# Editing a minibinder against a zinc finger RNA-binding protein-like target

The binder covered a mostly helical surface of a zinc finger RNA-binding protein-like sequence from Bilateria. Leucines, alanines and a methionine formed a nonpolar patch there, with lysines and arginines nearby. The starting design was a minibinder of 73 residues in four helices.

Target sequence: MDDAKVEASKPATPSQGDSKTEDSLSALAALQSDVQPVGHDYVEEVRNDEGKVIRFHCKLCECSFNDPNAKEMHLKGRRHRLQYKKKVNPELQVEVKPSIRARKIQEEKMRKQMQKEEYWRRREEEERWRMEMRYG

Starting binder: SRFRRLFEELEEQFPEEYDDELEYYEQALEVADLMGLSNEELIQFMDELYEMFKGNEYFREMYRVFRRLMRRQ

Predicted starting complex, target first:
């Protein structure tokens, strides 16, 4: 009759996936934009009978979140900040950023241009080296 | 990055209005590459993000496409 003794002293199951996941979440948080969240006063907290927050609701965008990190991401999002500017504070400056799609198009153009420049540079190097071998 | 093609496939399916969420996914994939996550570890990481952000419908829709693309890997 020793099952309780063994279970009582056993350490918790290792959370190996949780460890890498937590490290990745921390690294992601460090990469987040410096943009300050706005409009916390327009977020309602819904609490259960025990007083624990179980949901966040943004009254400006009419959307809900189950986690405080999702709420913060929303309040930092450009979409929300534009809504806040529109409905609450027209003086808020919301930076104009190229869309991910426009940025990718520009990056591809630059990559192709670099490949063409590398191709011609190599051809020039080969021709110069060939001339040195013949006449040098 | 190791996940560049995966992100490009994800981006092709979502219009500009998803750009906040797309940027977040891009950063998450960059972290996954930096951390050297296997495909299984990436799925675990992204599953946690999904649980945190599933109240955001844009994030949910994107997650479904992400999992479909990972199935093809």

All structures and outcomes described here were computed predictions, unverified by measurement. Each variant was made from, and compared with, the parent sequence, meaning the best design up to that point. Edited residues always belong to the binder.

## Glu41Gly, Glu48Asp and Phe59Leu

Glu41Gly removed a salt bridge to target Lys20, Glu48Asp shortened a side chain resting on target Thr21, and Phe59Leu replaced a ring lying against target Met73. With these edits, the binder was predicted to rank below the parent sequence.

Leu59 still reached target Met73, but Asp48 only grazed Thr21 and Gly41 made no lasting contact. The lost salt bridge and glycine's poor fit in a helix may both have contributed.

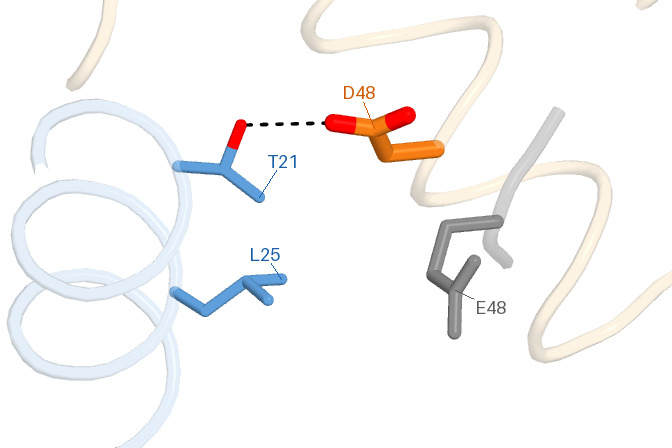
Glu48Asp is shown beside target Thr21 and Leu25, with the old side chain gray, the new one orange and target residues blue. Dashes in these pictures mark polar contacts in a single prediction; some don't hold up in repeat predictions, and the text doesn't count them.

## Phe14Arg, Leu22Glu and Glu23Tyr

Phe14Arg changed a loop residue whose backbone hydrogen-bonded to target Arg101, while Leu22Glu and Glu23Tyr changed helix 2 residues that brushed target Ile100. Once these edits were in the sequence, predicted affinity was far lower.

The variant could not be placed reliably on the target. Swapping two nonpolar side chains for charged ones may have disturbed the binder's own packing.

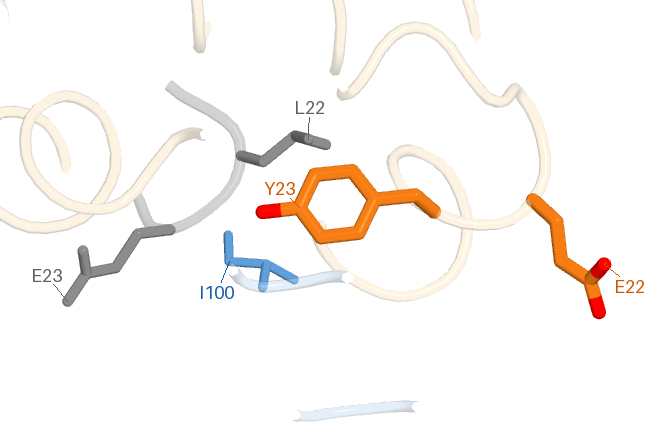
Leu22Glu and Glu23Tyr are shown near target Ile100, with the variant laid onto the parent's pose.

## Glu16Asp, Leu22Ile and Phe53Ser

Phe53Ser removed a helix 3 ring that sat against target Asn69, Ala70 and Met73. Glu16Asp and Leu22Ile altered faint contacts, the former with target Ser99 and Arg101, the latter with Ile100. In summary, the prediction was a large setback.

No dependable binding arrangement emerged. Serine was plausibly too small to cover target Met73, although that edit was not tested alone.

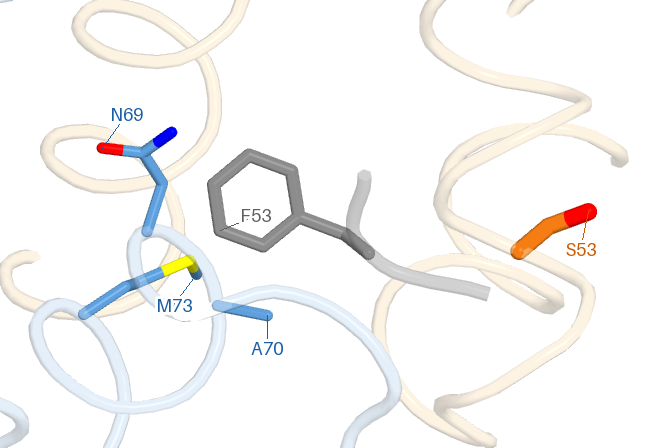
Phe53Ser is overlaid on the parent's pose beside target Asn69, Ala70 and Met73.

## Glu16Asp and Leu37Ile

Glu16Asp recurred at the loop position skimming target Ser99 and Arg101, joined by Leu37Ile in a loop lightly touching target Lys20 and Ser24. With the parent sequence as the baseline, the pair sharply lowered predicted affinity.

The binder's position became uncertain. Such light original contacts did not explain so large a loss.

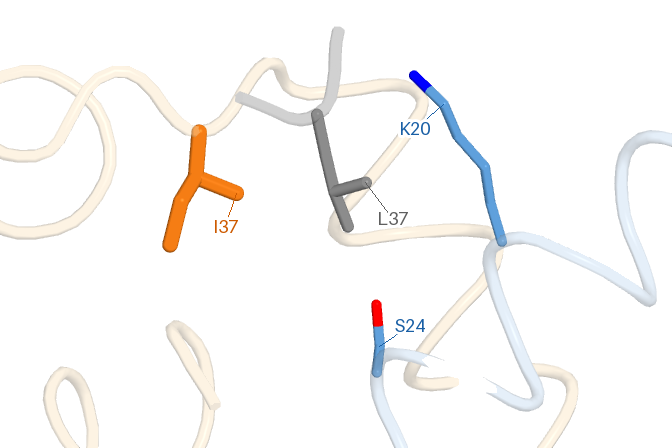
Leu37Ile is overlaid on the parent's pose near target Lys20 and Ser24.

## Glu17Asp and Leu49Phe

Glu17Asp shortened a loop residue whose backbone hydrogen-bonded to target Arg79, and Leu49Phe enlarged a helix 3 side chain nestled against target Leu25 and Leu28. This variant was predicted to bind about as tightly as the parent sequence, which was retained.

Asp17 kept the backbone bond, and Phe49 met target Leu28 and Met73. Binder Met52 gained a backbone hydrogen bond with target Asn66, while binder Asp20 lost its salt bridge to target Arg79. The gains and losses may have cancelled.

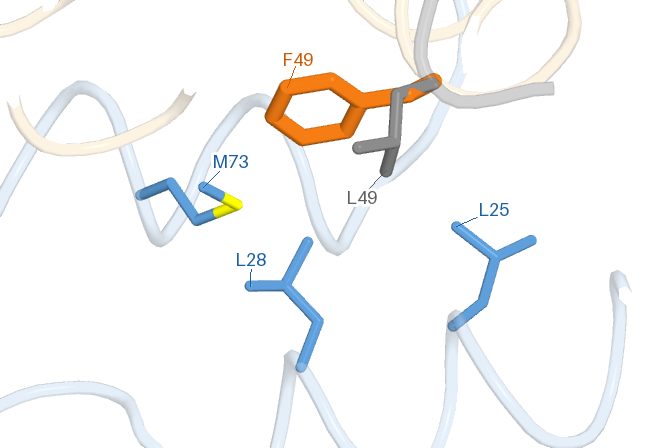
Leu49Phe is shown with target Leu25, Leu28 and Met73.

## Glu16Arg and Glu17Ala

Glu16Arg reversed a charge near target Ser99 and Arg101, and Glu17Ala neutralized the residue whose backbone bonded to target Arg79. With both edits, the binder ranked below the parent sequence in the predictions.

The new residues only brushed target Arg79, and binder Asp20 and Glu21 lost their salt bridges to it. A less acidic loop probably suited this positively charged part of the target less well.

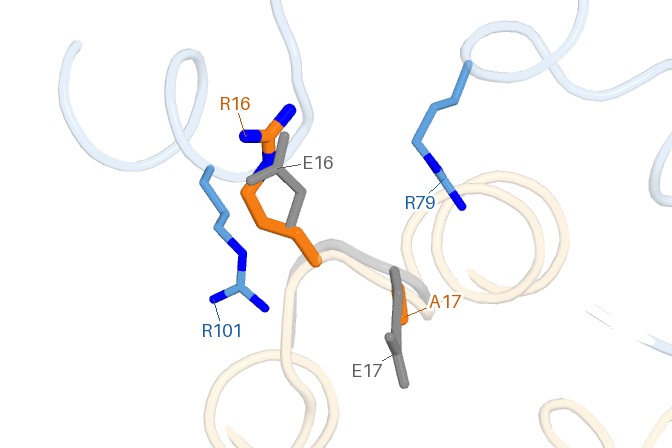
Glu16Arg and Glu17Ala are shown near target Arg79 and Arg101, with the old binder laid onto the new pose.

## Asp19Val, Asp20Leu and Glu41Val

Asp19Val changed a residue grazing target Ser99 and Ile100. Asp20Leu removed a salt bridge to target Arg79 and hydrogen bonds to the backbone of Arg78 and Arg79, while Glu41Val removed the salt bridge to target Lys20. Once all three were present, expected affinity was lower.

The binder shifted, setting Val19 against target Arg79, Leu20 against target Cys61, Cys63, His74 and Arg79, and Val41 against target Lys20. Binder Glu21 also lost its salt bridge. The new packing apparently did not repay the lost charge pairs.

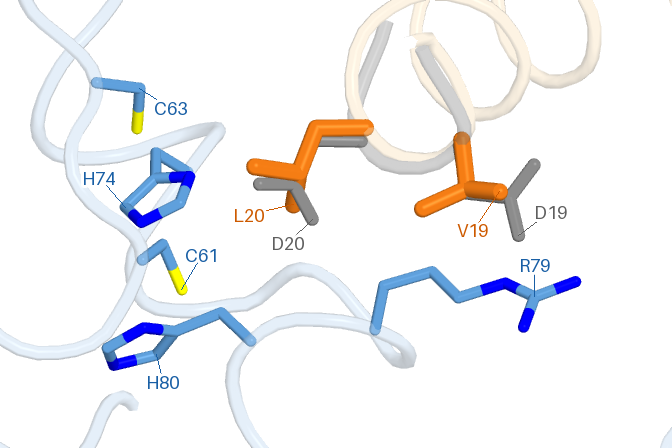
Asp20Leu and Asp19Val are shown by target Cys61, Cys63, His74 and Arg79, with the old binder superposed on the new pose.

## Glu21Phe, Val31Ile and Phe53His

Glu21Phe replaced an acid paired with target Arg79, and Val31Ile added bulk against target Ser24, Ala27 and Leu28. Phe53His changed the ring covering target Asn69, Ala70 and Met73. Together they amounted to a large predicted setback.

No trustworthy complex was obtained. A lost charge pair or crowding against the target helix could have been responsible, but the three effects could not be separated.

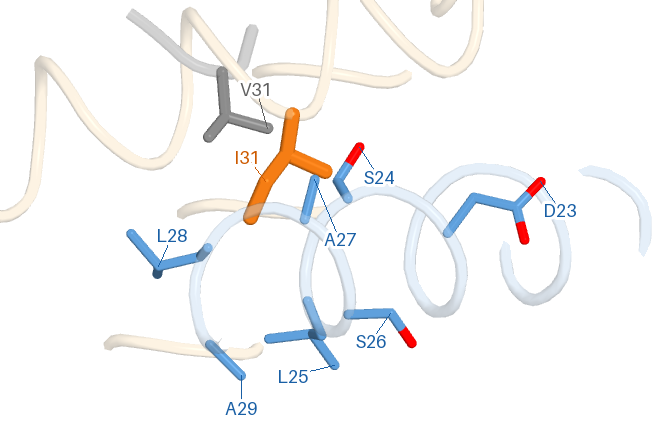
Val31Ile is overlaid on the parent's pose against target Ser24, Ala27 and Leu28.

## Phe7Tyr, Leu29Phe and Glu30Met

Phe7Tyr added a hydroxyl to a helix 1 ring resting on target Ile100 and Lys104. Leu29Phe and Glu30Met changed helix 2 residues with no regular target contact. Relative to the parent sequence, these edits raised predicted affinity, and all three were carried forward.

Neither Tyr7 nor Phe29 held onto the target, and Met30 merely grazed target Leu31. Elsewhere, binder Asp20 settled against target Arg79, and binder Met52 gained contact with target Ala70 and a backbone hydrogen bond with Asn66. The benefit may therefore have been indirect, through how the binder's helices sat.

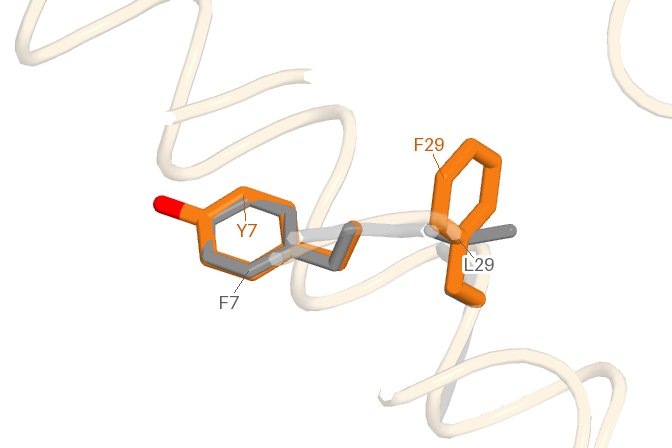
Phe7Tyr and Leu29Phe are shown with the old binder laid onto the new pose and no target residue close enough to draw.

## Glu48Asp and Leu49Asp

Glu48Asp shortened the side chain on target Thr21, and Leu49Asp put an acid where leucine had met target Leu25 and Leu28. Once the pair was introduced, computed affinity was much lower.

The variant found no well-defined position. Burying a carboxylate between leucines strips away its water without supplying a partner, making Leu49Asp a plausible, though unisolated, cause.

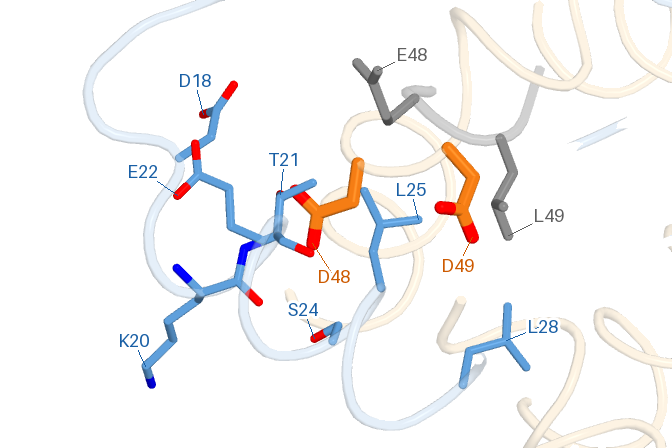
Leu49Asp and Glu48Asp are overlaid on the parent's pose near target Thr21, Leu25 and Leu28.

## Leu37Ser and Arg60Leu

Leu37Ser changed the loop residue skimming target Lys20 and Ser24, and Arg60Leu changed a helix 4 residue without a stable target contact. The variant was expected to bind far less tightly than the parent sequence.

Its placement was unreliable, and the old contacts offered little explanation. Since the Leu37Ile variant had fared similarly, leucine may have helped shape this loop, though both variants carried a second edit.

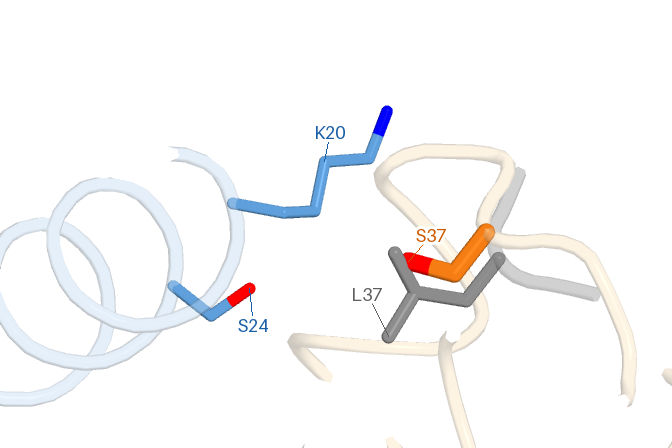
Leu37Ser is shown near target Lys20 and Ser24.

## Phe45Leu and Lys54Phe

Phe45Leu shrank a side chain spanning target Ser24, Leu25 and Leu28, while Lys54Phe changed a loop residue just reaching target Asn66. With these edits, the binder was predicted to fall below the parent sequence.

Leu45 kept target Ser24 and Leu25 but lost Leu28, and Phe54 only skimmed target Ser64, Phe65 and Asn66. Binder Met52 lost its backbone bond to target Asn66. Thinner coverage of the leucine patch probably contributed.

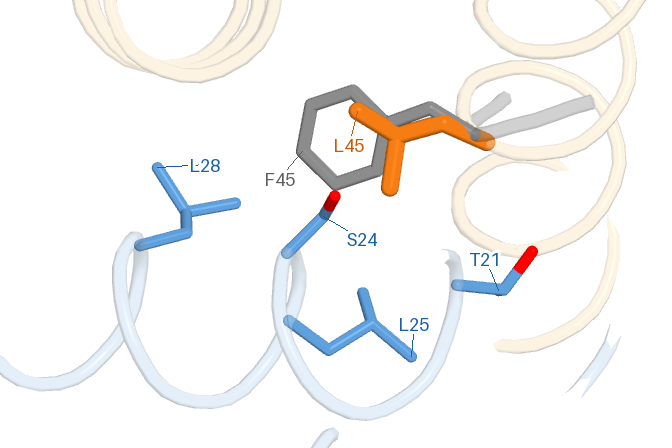
Phe45Leu is shown with target Thr21, Ser24, Leu25 and Leu28.

## Met30Asp, Met35Phe and Tyr58Glu

Met30Asp altered a faint contact with target Leu31, Met35Phe enlarged a residue on target Asp23 and Ser24, and Tyr58Glu removed a ring lying against target Arg79. Once these were in the sequence, modelled affinity was lower.

Phe35 additionally reached target Ala27, but neither new acid engaged the target. Glu58 formed no salt bridge with target Arg79, so the ring's packing may have been lost for nothing in return.

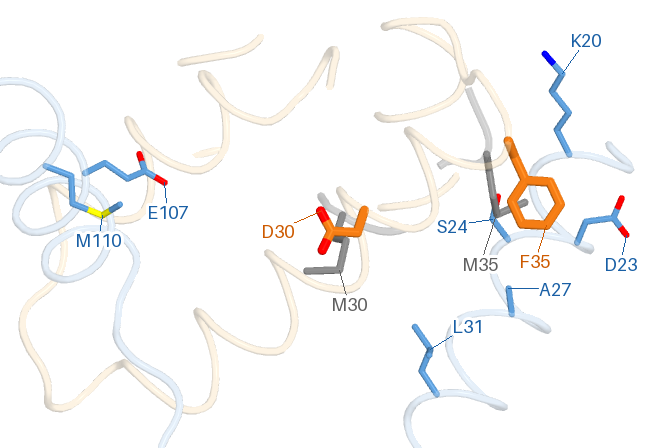
Met35Phe and Met30Asp are shown near target Asp23, Ser24, Ala27 and Leu31.

## Asp19Glu and Glu48Lys

Asp19Glu lengthened an acid that lightly touched target Arg79 and Lys97, and Glu48Lys reversed the charge resting on target Thr21. The predicted result was an improvement, and both edits entered the parent sequence.

Glu19 formed a salt bridge with target Arg78, and Lys48 lay across target Thr21 and Leu25. Binder Glu16 also gained contacts with target Ser99 and Ile100. Extra reach may have helped at both edited positions, with lysine's long hydrocarbon stem suiting a leucine neighbour.

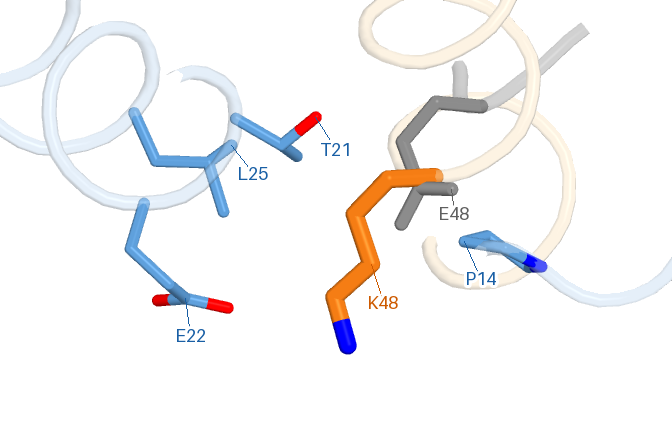
Glu48Lys is shown with target Pro14, Thr21, Glu22 and Leu25.

## Glu21Arg, Phe53Tyr and Arg68Lys

Glu21Arg reversed a charge paired with target Arg79, and Phe53Tyr added a hydroxyl to the ring on target Phe65, Ala70 and Met73. Arg68Lys changed a residue with no persistent target contact. Against the parent sequence, these edits greatly lowered predicted affinity.

The binder moved. Arg21 met target Phe65 and the backbone of Ser64, while Tyr53 and Lys68 held no contact. Repulsion from target Arg79 and a poorly accommodated hydroxyl were both plausible causes.

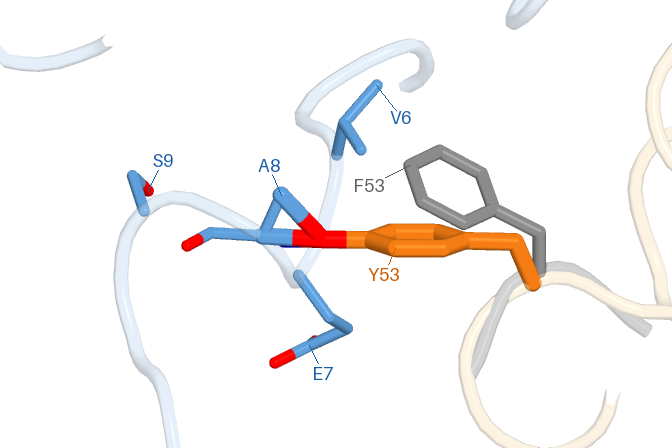
Phe53Tyr is shown near target Val6 through Ser9, with the old binder superposed on the new pose.

## Phe53His and Gly55Lys

Phe53His put a smaller, more polar ring where phenylalanine had met target Phe65, Ala70 and Met73. Gly55Lys changed a loop residue that shared a backbone hydrogen bond with target Ser64. This variant was predicted to bind more tightly than the parent sequence, and replaced it.

In a shifted pose, His53 kept target Met73 and Lys55 rested on target Asp67. Binder Asp20 gained a hydrogen bond to target His74, and binder Glu19 leaned on target Arg79, while binder Glu16 let go of target Ser99 and Ile100. The repositioning may have supplied the gain. Phe53His had earlier appeared in a much poorer variant, so the surrounding sequence evidently mattered.

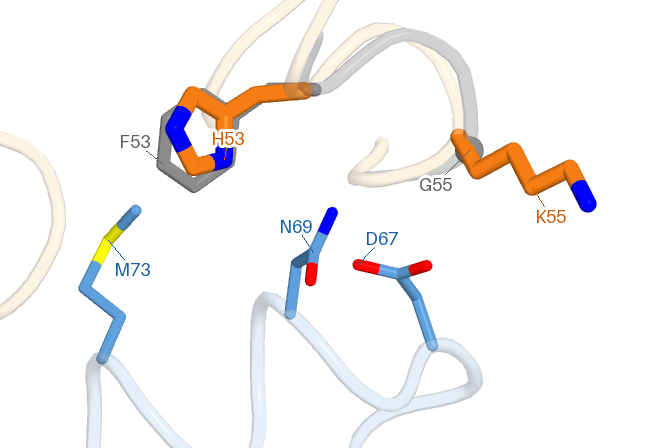
Phe53His and Gly55Lys are shown by target Asp67, Asn69 and Met73, with the old binder laid onto the new pose.

## Ala28Thr and Met30His

Ala28Thr enlarged a helix 2 residue grazing target Leu28, and Met30His changed one that by then had no consistent target contact. With both edits, the binder was predicted to rank far below the parent sequence.

Thr28 only brushed target Leu28, as His30 did target Leu31, and binder Asp20 lost its packing against target Arg79. These small changes hardly explained the drop, though branched threonine may have strained the helix.

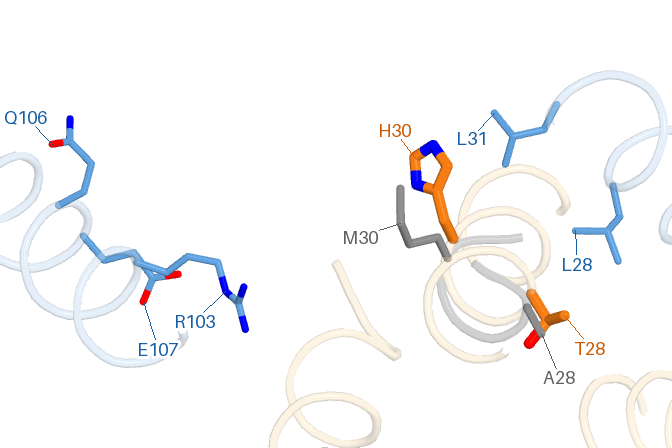
Met30His and Ala28Thr are shown near target Leu28, Leu31 and Arg103.

## The combined edits

The best design came from the Phe53His and Gly55Lys variant and also carried Phe7Tyr, Asp19Glu, Leu29Phe, Glu30Met and Glu48Lys. It was predicted to bind far better than the start, with a confidently modelled interface.

Final binder: SRFRRLYEELEEQFPEEYEDELEYYEQAFMVADLMGLSNEELIQFMDKLYEMHKKNEYFREMYRVFRRLMRRQ

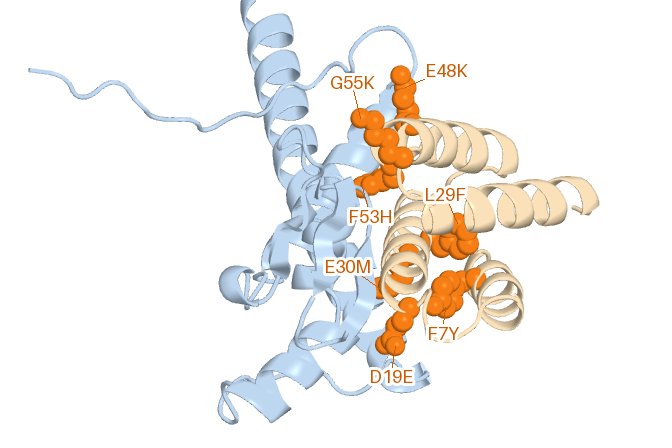
The final complex is shown with the target pale blue, the binder pale orange and side chains differing from the start as orange spheres.

## What the predictions favored

The predictions favored nonpolar cover for target Leu25 and Leu28, supplied by binder Tyr24, Val31, Phe45 and Leu49, with phenylalanine also tolerated at position 49. Rings at binder positions 24, 53 and 59 covered target Met73. At position 53, phenylalanine or histidine could keep that contact, whereas serine and tyrosine appeared only in much poorer variants.

Around this patch, the favored designs placed acids at binder positions 19, 20, 21 and 23, near target Arg78, Arg79 and Arg81. They paired binder Glu41 with target Lys20, and laid lysines at positions 48 and 55 against target Leu25 and Asp67, respectively.

The predictions disfavored stripping acids from around target Arg79, charging binder position 49, removing the rings at 45 or 58, and replacing binder Leu37 or Ala28. Because every variant combined edits, each single-position preference remained an inference.